Reshaping an antibody against NAD(P)H-quinone oxidoreductase subunit O

The starting design is an antibody Fv whose heavy chain (HC) and light chain (LC) both rest against subunit O of NAD(P)H-quinone oxidoreductase from Synechocystis. Every structure and change in binding here is computed, not measured.

Target: MAAKMKKGSLVRVIRAQLENSLEAQASDRRLPDYLFHSKGEVLDLNEEYALVRFYVPTPNVWLRLDQIEALA

Starting design: VH: QVQLQQSGPRLVRPSQTLSLTCAISGDSITSGYVAWSWIRQSPSRGLEWLGRTRYYYQWYNDYAVSVKSRITVNPDTSRNQFTLQLNSVTPEDTALYYCARNISDKTREGMDYWGQGTLVTVSS VL: QSALTQPASVSGSPGQSITISCTGTSSDVGKLLIPTWYQQHPDKAPKVLLYYVNKRASGVSSRFSGSKSGNTASLTISGLQAEDQADYHCSSQAPLFTRVFGGGTKLTVL

The two are predicted to dock like this:
Amino acid sequence: MAAKMKKGSLVRVIRAQLENSLEAQASDRRLPDYLFHSKGEVLDLNEEYALVRFYVPTPNVWLRLDQIEALA
Amino acid sequence: QVQLQQSGPRLVRPSQTLSLTCAISGDSITSGYVAWSWIRQSPSRGLEWLGRTRYYYQWYNDYAVSVKSRITVNPDTSRNQFTLQLNSVTPEDTALYYCARNISDKTREGMDYWGQGTLVTVSS
Amino acid sequence: QSALTQPASVSGSPGQSITISCTGTSSDVGKLLIPTWYQQHPDKAPKVLLYYVNKRASGVSSRFSGSKSGNTASLTISGLQAEDQADYHCSSQAPLFTRVFGGGTKLTVL
Repeated sequence: MAAKMKKGSLVRVIRAQLENSLEAQASDRRLPDYLFHSKGEVLDLNEEYALVRFYVPTPNVWLRLDQIEALA
Repeated sequence: QVQLQQSGPRLVRPSQTLSLTCAISGDSITSGYVAWSWIRQSPSRGLEWLGRTRYYYQWYNDYAVSVKSRITVNPDTSRNQFTLQLNSVTPEDTALYYCARNISDKTREGMDYWGQGTLVTVSS
Repeated sequence: QSALTQPASVSGSPGQSITISCTGTSSDVGKLLIPTWYQQHPDKAPKVLLYYVNKRASGVSSRFSGSKSGNTASLTISGLQAEDQADYHCSSQAPLFTRVFGGGTKLTVL
């Protein structure tokens, strides 16, 4: 059972949720592959979004809470 | 010390392509945790982020929606520099253009080194 | 029209404290506001002051501090000095990998 997300939570992207999102469909470029193969850390969040730093040397990204899941 | 040196023409005619170059010293264009950005500034619009290029095993570009159809940011690893191309310019593209390094790690997120700025006038 | 709203100008006297606000103008930008603040003197490029709301960049005086409440962030300058007269910009990440700036605030030290 996934715990409620907070700052410091480790997460991974739910591929189907991100690829099928309106944000991704409004973009006209491919999503970076590392989003799907790296774990990320929540740096900040609100009721709808989390700012995630993936454990690769890349910029942070805002993702919707329904596009990520907590790691056990 | 990281330094960003800009070059390119200062006068561009409407409908042409604006091209600017930013040369990097003191860092590598392929360095991790950084991206290489273009920002412009005008009295009517203030600072406006345009886009960036960044490297992780391949190049990724991110562009502002307002210019996405017209902008390209190209890295050049052999010269350790990156360019801005903005197509189909109008007088509303007249601005002071900056390149900048975008740092993004656990404690820093923002533009920590800036070029000197290039005033580009779009006029016939 | 900027995605982040700042007052066009603010003024203060030497020794006073002043605050510059930055508010997200749309629901998406307001929800995602984690500002980076810049100082810009005339004819110079912006210089970063604060990362992540309140983390001072190297070499930045402790007179500069930041805070956030809801959709509004604030830059506070205490012990105002003549050299603080400059333009101040807030900026924040936006969805997905994009970025926005505020319209800027001109600070006058009287």

Numbering is sequential along each chain, and residues without an HC or LC prefix are the target's. HC tyrosines lie against target Y34 and the loop from V56 to P59, while the LC covers W62 and a nonpolar patch of P32, L35 and V61. HC K106 forms a salt bridge with E41, as LC K31 does with E48.

Is binding enhanced by replacing HC Y with S at position 57 and HC K with R at position 106? No, it is predicted to be essentially unaltered, so the parent sequence, the best design so far, stays. HC position 57 makes no lasting contact either way. The arginine preserves the bridge to E41, but lies close to positively charged R53.

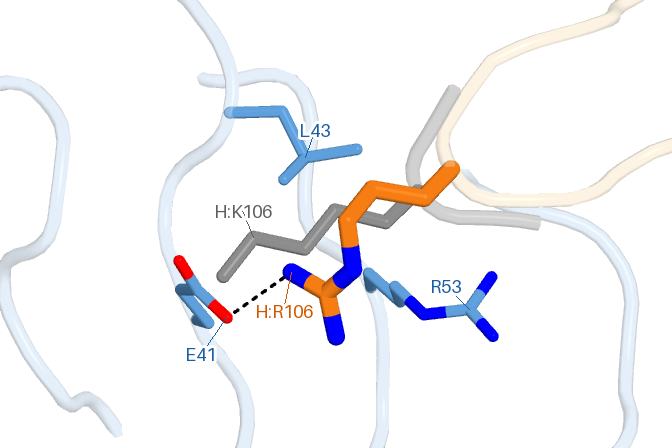
HC K to R at position 106 beside target E41, L43 and R53, with the old side chain gray, the new one orange and target residues blue. Each close-up shows one of several predicted models, with close polar atoms joined by dashes; some don't hold up in repeat predictions, and the text doesn't count them.

With HC G to V at position 32, HC Y to A at position 33 and LC Y to I at position 52, is binding tightened or loosened? Loosened, by the look of the prediction, and the replacements are dropped. Valine settles against P57, but alanine keeps only the backbone hydrogen bond to that proline, losing the ring's packing. The LC hydrogen bond from position 52 to N60 also goes, and either loss could matter.

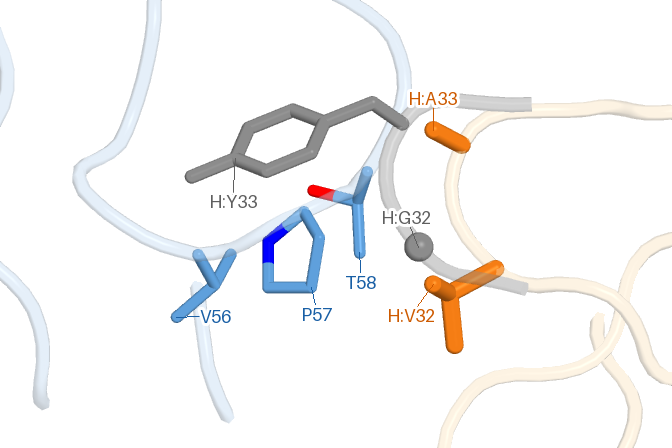
HC Y to A at position 33 and G to V at position 32, with target V56, P57 and T58.

Were the binder to carry HC R to K at position 108, LC Q to R at position 93 and LC A to G at position 94, how would it fare? Probably worse, in the model, so the parent sequence stands. LC R93 still bonds to the N60 backbone and adds contact with L51, while the other two positions hardly engage the target. Elsewhere, HC K106 loses its bridge to E41, a possible cost.

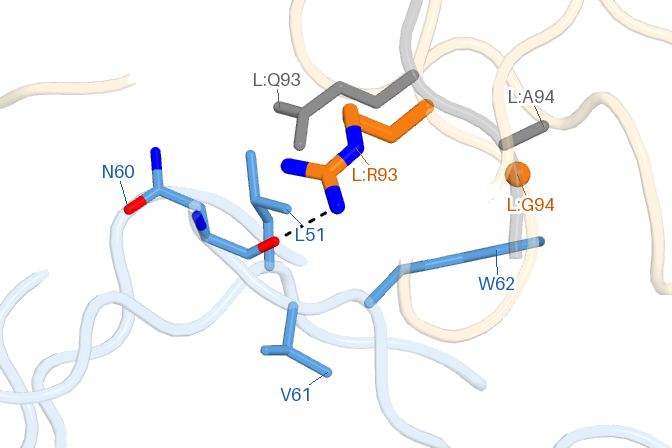
LC Q to R at position 93 and A to G at position 94, with target L51, N60, V61 and W62.

Should LC L to I at position 32 with LC Y to H at position 52 be considered a downgrade? No, it is a predicted lateral move, and is not kept. Isoleucine covers Y49 and W62 as leucine does. Histidine gives up the hydrogen bond to N60, suggesting that this bond is dispensable.

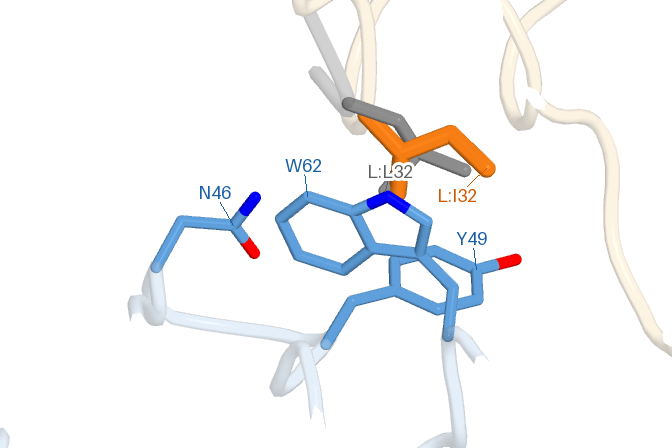
LC L to I at position 32, with target N46, Y49 and W62.

Does a variant with HC R to Y at position 54 and HC K to R at position 106 bind less or more avidly? More avidly, as computed, and it becomes the parent sequence. Tyrosine retains the hydrogen bond to Y34 and the contact with P59, and extends its packing to Y34 and T58. It also removes a positive charge near R29, which plausibly eases repulsion. HC R106 keeps the E41 bridge, and the gain belongs to the pair.

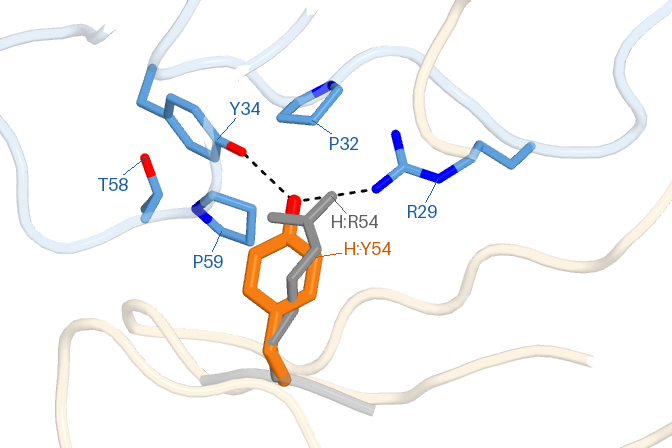
HC R to Y at position 54, with target R29, Y34, T58 and P59.

Is binding enhanced by HC N to W at position 61, LC D to V at position 28 and LC F to Q at position 97? No, predicted binding is diminished, and none is kept. Tryptophan preserves a backbone bond to R29, and valine trades a hydrogen bond to Y49 for packing. Glutamine bonds to R29 and still touches V61, but abandons L31, P32 and L35, a greasy surface that likely suits phenylalanine better.

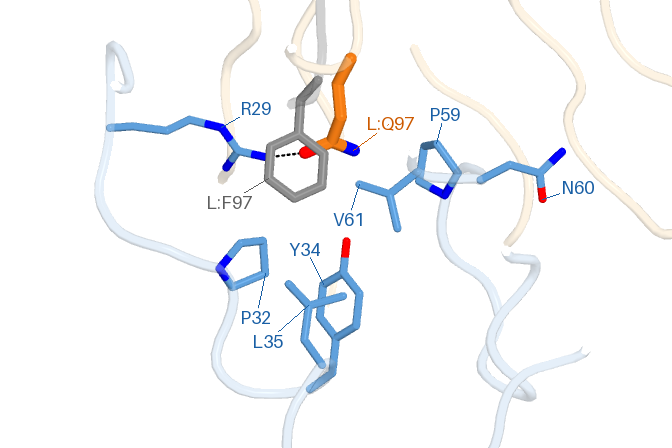
LC F to Q at position 97, with target R29, P32, L35 and V61.

With HC R to E at position 106, LC I to N at position 34 and LC L to I at position 96, does binding tighten or loosen? It tightens in the model, and all three carry forward. Asparagine stays on W62 while removing a nonpolar group from beside charged D44. LC I96 exchanges contact with L18 for V61. Glutamate, however, turns the E41 bridge into a meeting of like charges, so its contacts do not explain the gain.

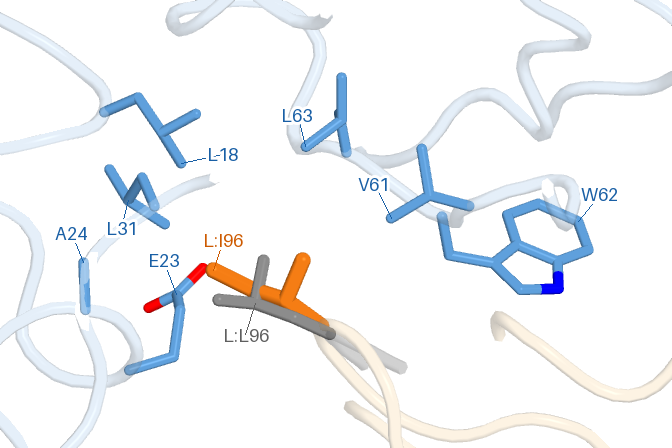
LC L to I at position 96, with target L18, E23, A24 and V61.

How would the binder fare with HC V to I at position 34 and LC I to L at position 96? It is predicted to be on par with the parent sequence, which stays. Neither HC residue holds the target, and leucine shifts back from V61 to L18. This site seems to accept either isomer.

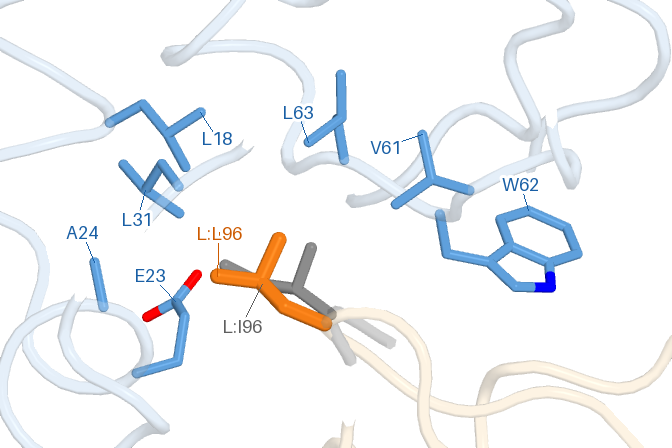
LC I to L at position 96, with target L18, E23, A24 and V61.

Is HC S to M at position 104 with LC K to T at position 31 a downgrade? No, the computed move is sideways, and it is not adopted. Methionine stays against P59 without serine's bond to the N60 backbone, and threonine forfeits the E48 salt bridge. Apparently neither polar link is essential.

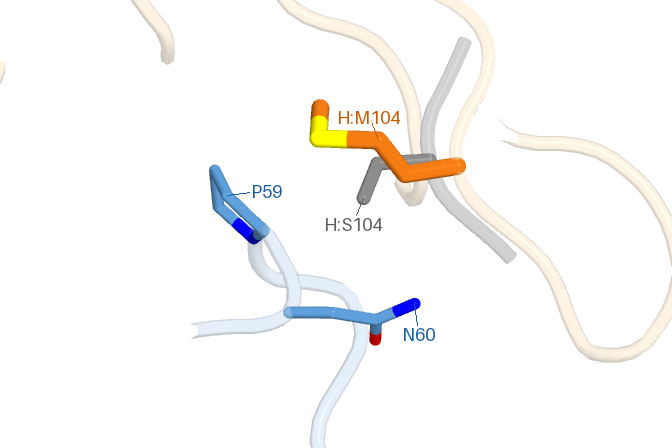
HC S to M at position 104, with target P59 and N60.

With HC E to R at position 106 and HC R to K at position 108, does the antibody bind less or more avidly? More avidly, by prediction, making this the parent sequence. Arginine restores the E41 bridge where glutamate presumably repels, and HC S104 gains another bond to N60. HC K108 has no stable contact, though this round cannot exclude an indirect contribution.

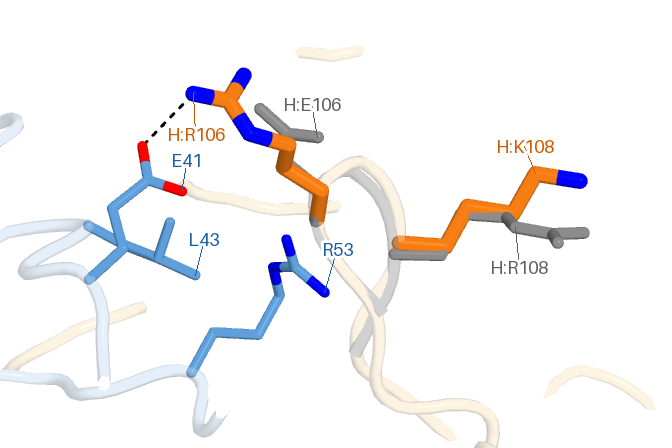
HC E to R at position 106 and R to K at position 108, with target E41, L43 and R53.

Do HC R to K at position 106 and LC N to S at position 34 enhance binding? No, modelled binding is about the same, and both are set aside. Lysine supplies the same charge to E41. Serine only grazes L51 and W62, where asparagine contacts both and hydrogen bonds to W62, yet no net cost appears.

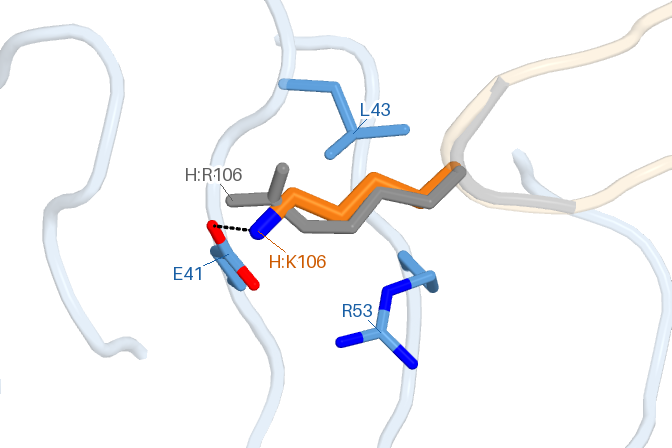
HC R to K at position 106, with target E41, L43 and R53.

With LC N to S at position 34 and LC P to V at position 95, is binding tightened or loosened? Seemingly neither, as computed, so the parent sequence remains. Here serine does hydrogen bond to W62, suggesting that a small polar residue can stand in for asparagine. Valine meets E23 in place of proline's partners, Y49 and W62.

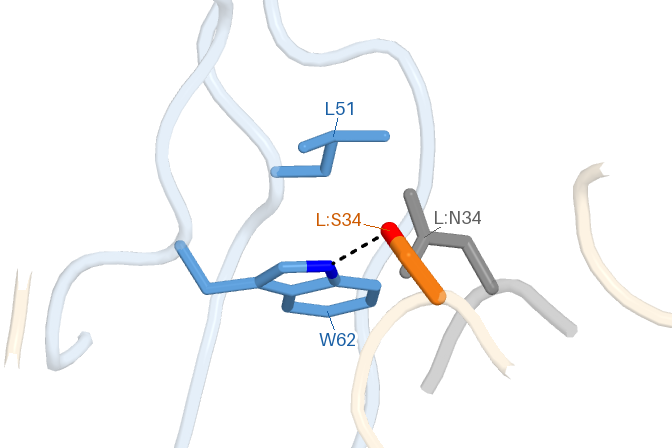
LC N to S at position 34, with target L51 and W62.

Were the binder to carry LC S to N at position 27 and LC N to I at position 34, how would it fare? Worse, the prediction says, and neither is kept. LC position 27 loses only glancing contacts. Isoleucine leaves W62 for L43 and D44, and giving up a hydrogen bond to crowd a carboxylate may be costly.

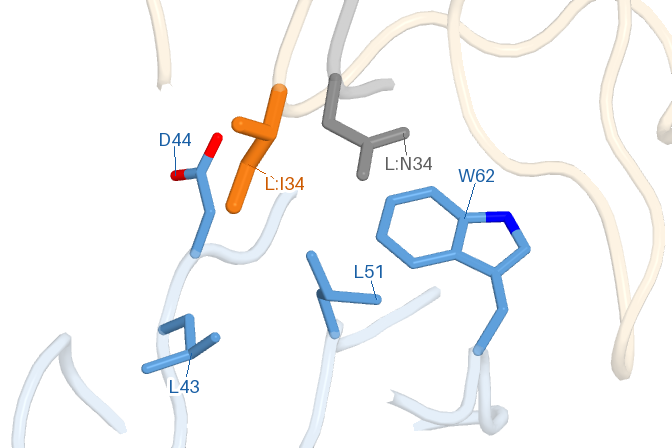
LC N to I at position 34, with target L43, D44, L51 and W62.

Does LC N to I at position 34 with LC I to L at position 96 count as a downgrade? Yes, a predicted downgrade, and the parent sequence holds. Leucine gains a backbone bond to W62, but LC I34 again sits against D44 without asparagine's hydrogen bond. Its presence in both setbacks casts suspicion on it, although it is not tested alone.

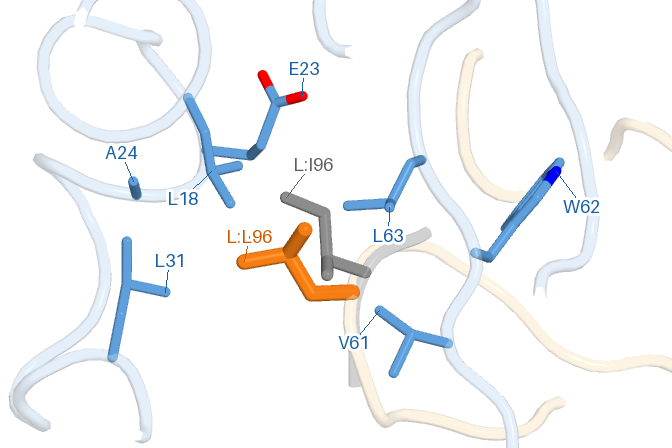
LC I to L at position 96, with target E23, V61 and W62.

Would HC Y to M at position 56, LC Y to F at position 52 and LC A to L at position 94 make binding less or more avid? About equally avid, in the model, so none is adopted. Methionine keeps contact from V56 to T58 but loses Y34. Phenylalanine, lacking a hydroxyl, swaps the N60 bond for contact with L51, and leucine finds no lasting partner.

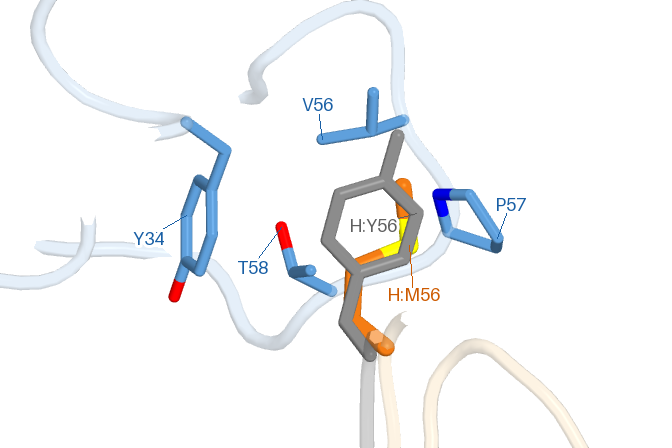
HC Y to M at position 56, with target Y34, V56, P57 and T58.

Is binding enhanced by LC A to M at position 94 and LC F to I at position 97? No, it is predicted to be diminished, and both are discarded. Neither new side chain holds the target. Isoleucine is nonpolar, but perhaps lacks the ring's reach across P32, L35 and V61.

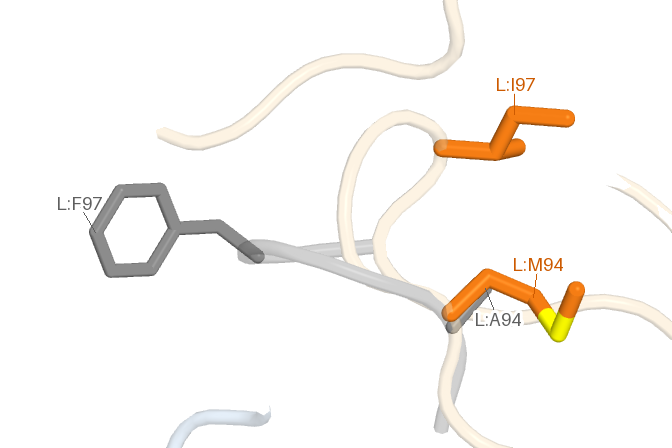
LC F to I at position 97 and A to M at position 94, with the old binder laid onto the new pose and no target residue near enough to draw.

The best design comes from round ten and is predicted to be far better than the start, with moderate confidence in its modelled interface. It carries HC Y54, R106 and K108, and LC N34 and I96.

Final design: VH: QVQLQQSGPRLVRPSQTLSLTCAISGDSITSGYVAWSWIRQSPSRGLEWLGRTYYYYQWYNDYAVSVKSRITVNPDTSRNQFTLQLNSVTPEDTALYYCARNISDRTKEGMDYWGQGTLVTVSS VL: QSALTQPASVSGSPGQSITISCTGTSSDVGKLLNPTWYQQHPDKAPKVLLYYVNKRASGVSSRFSGSKSGNTASLTISGLQAEDQADYHCSSQAPIFTRVFGGGTKLTVL

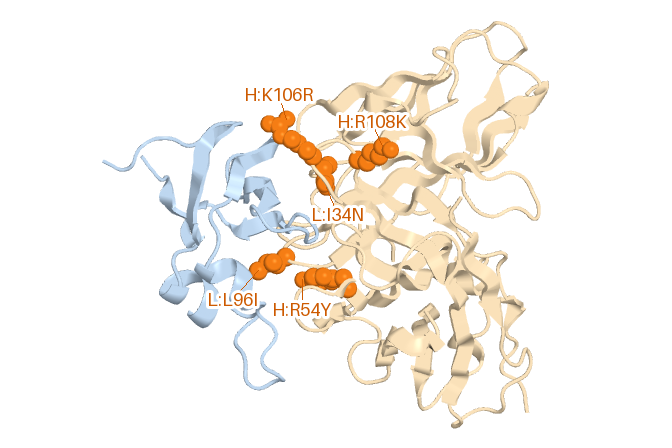
The final complex, with the target pale blue, the binder pale orange and side chains that differ from the start as orange spheres.

Because replacements come in groups, each preference is an inference. The predictions favor broad packing on target Y34 and the V56 to P59 loop, supplied by tyrosines at HC positions 33, 54, 56 and 60, with methionine tolerated at 56. They favor phenylalanine at LC 97 over the nonpolar patch, a small polar residue at LC 34 beside W62, and arginine or lysine at HC 106 facing E41. Leucine or isoleucine serves at LC 32 and 96. They lean against shrinking HC Y33, placing a positive charge at HC 54 near R29, putting isoleucine at LC 34 against D44, and giving up the ring of LC F97.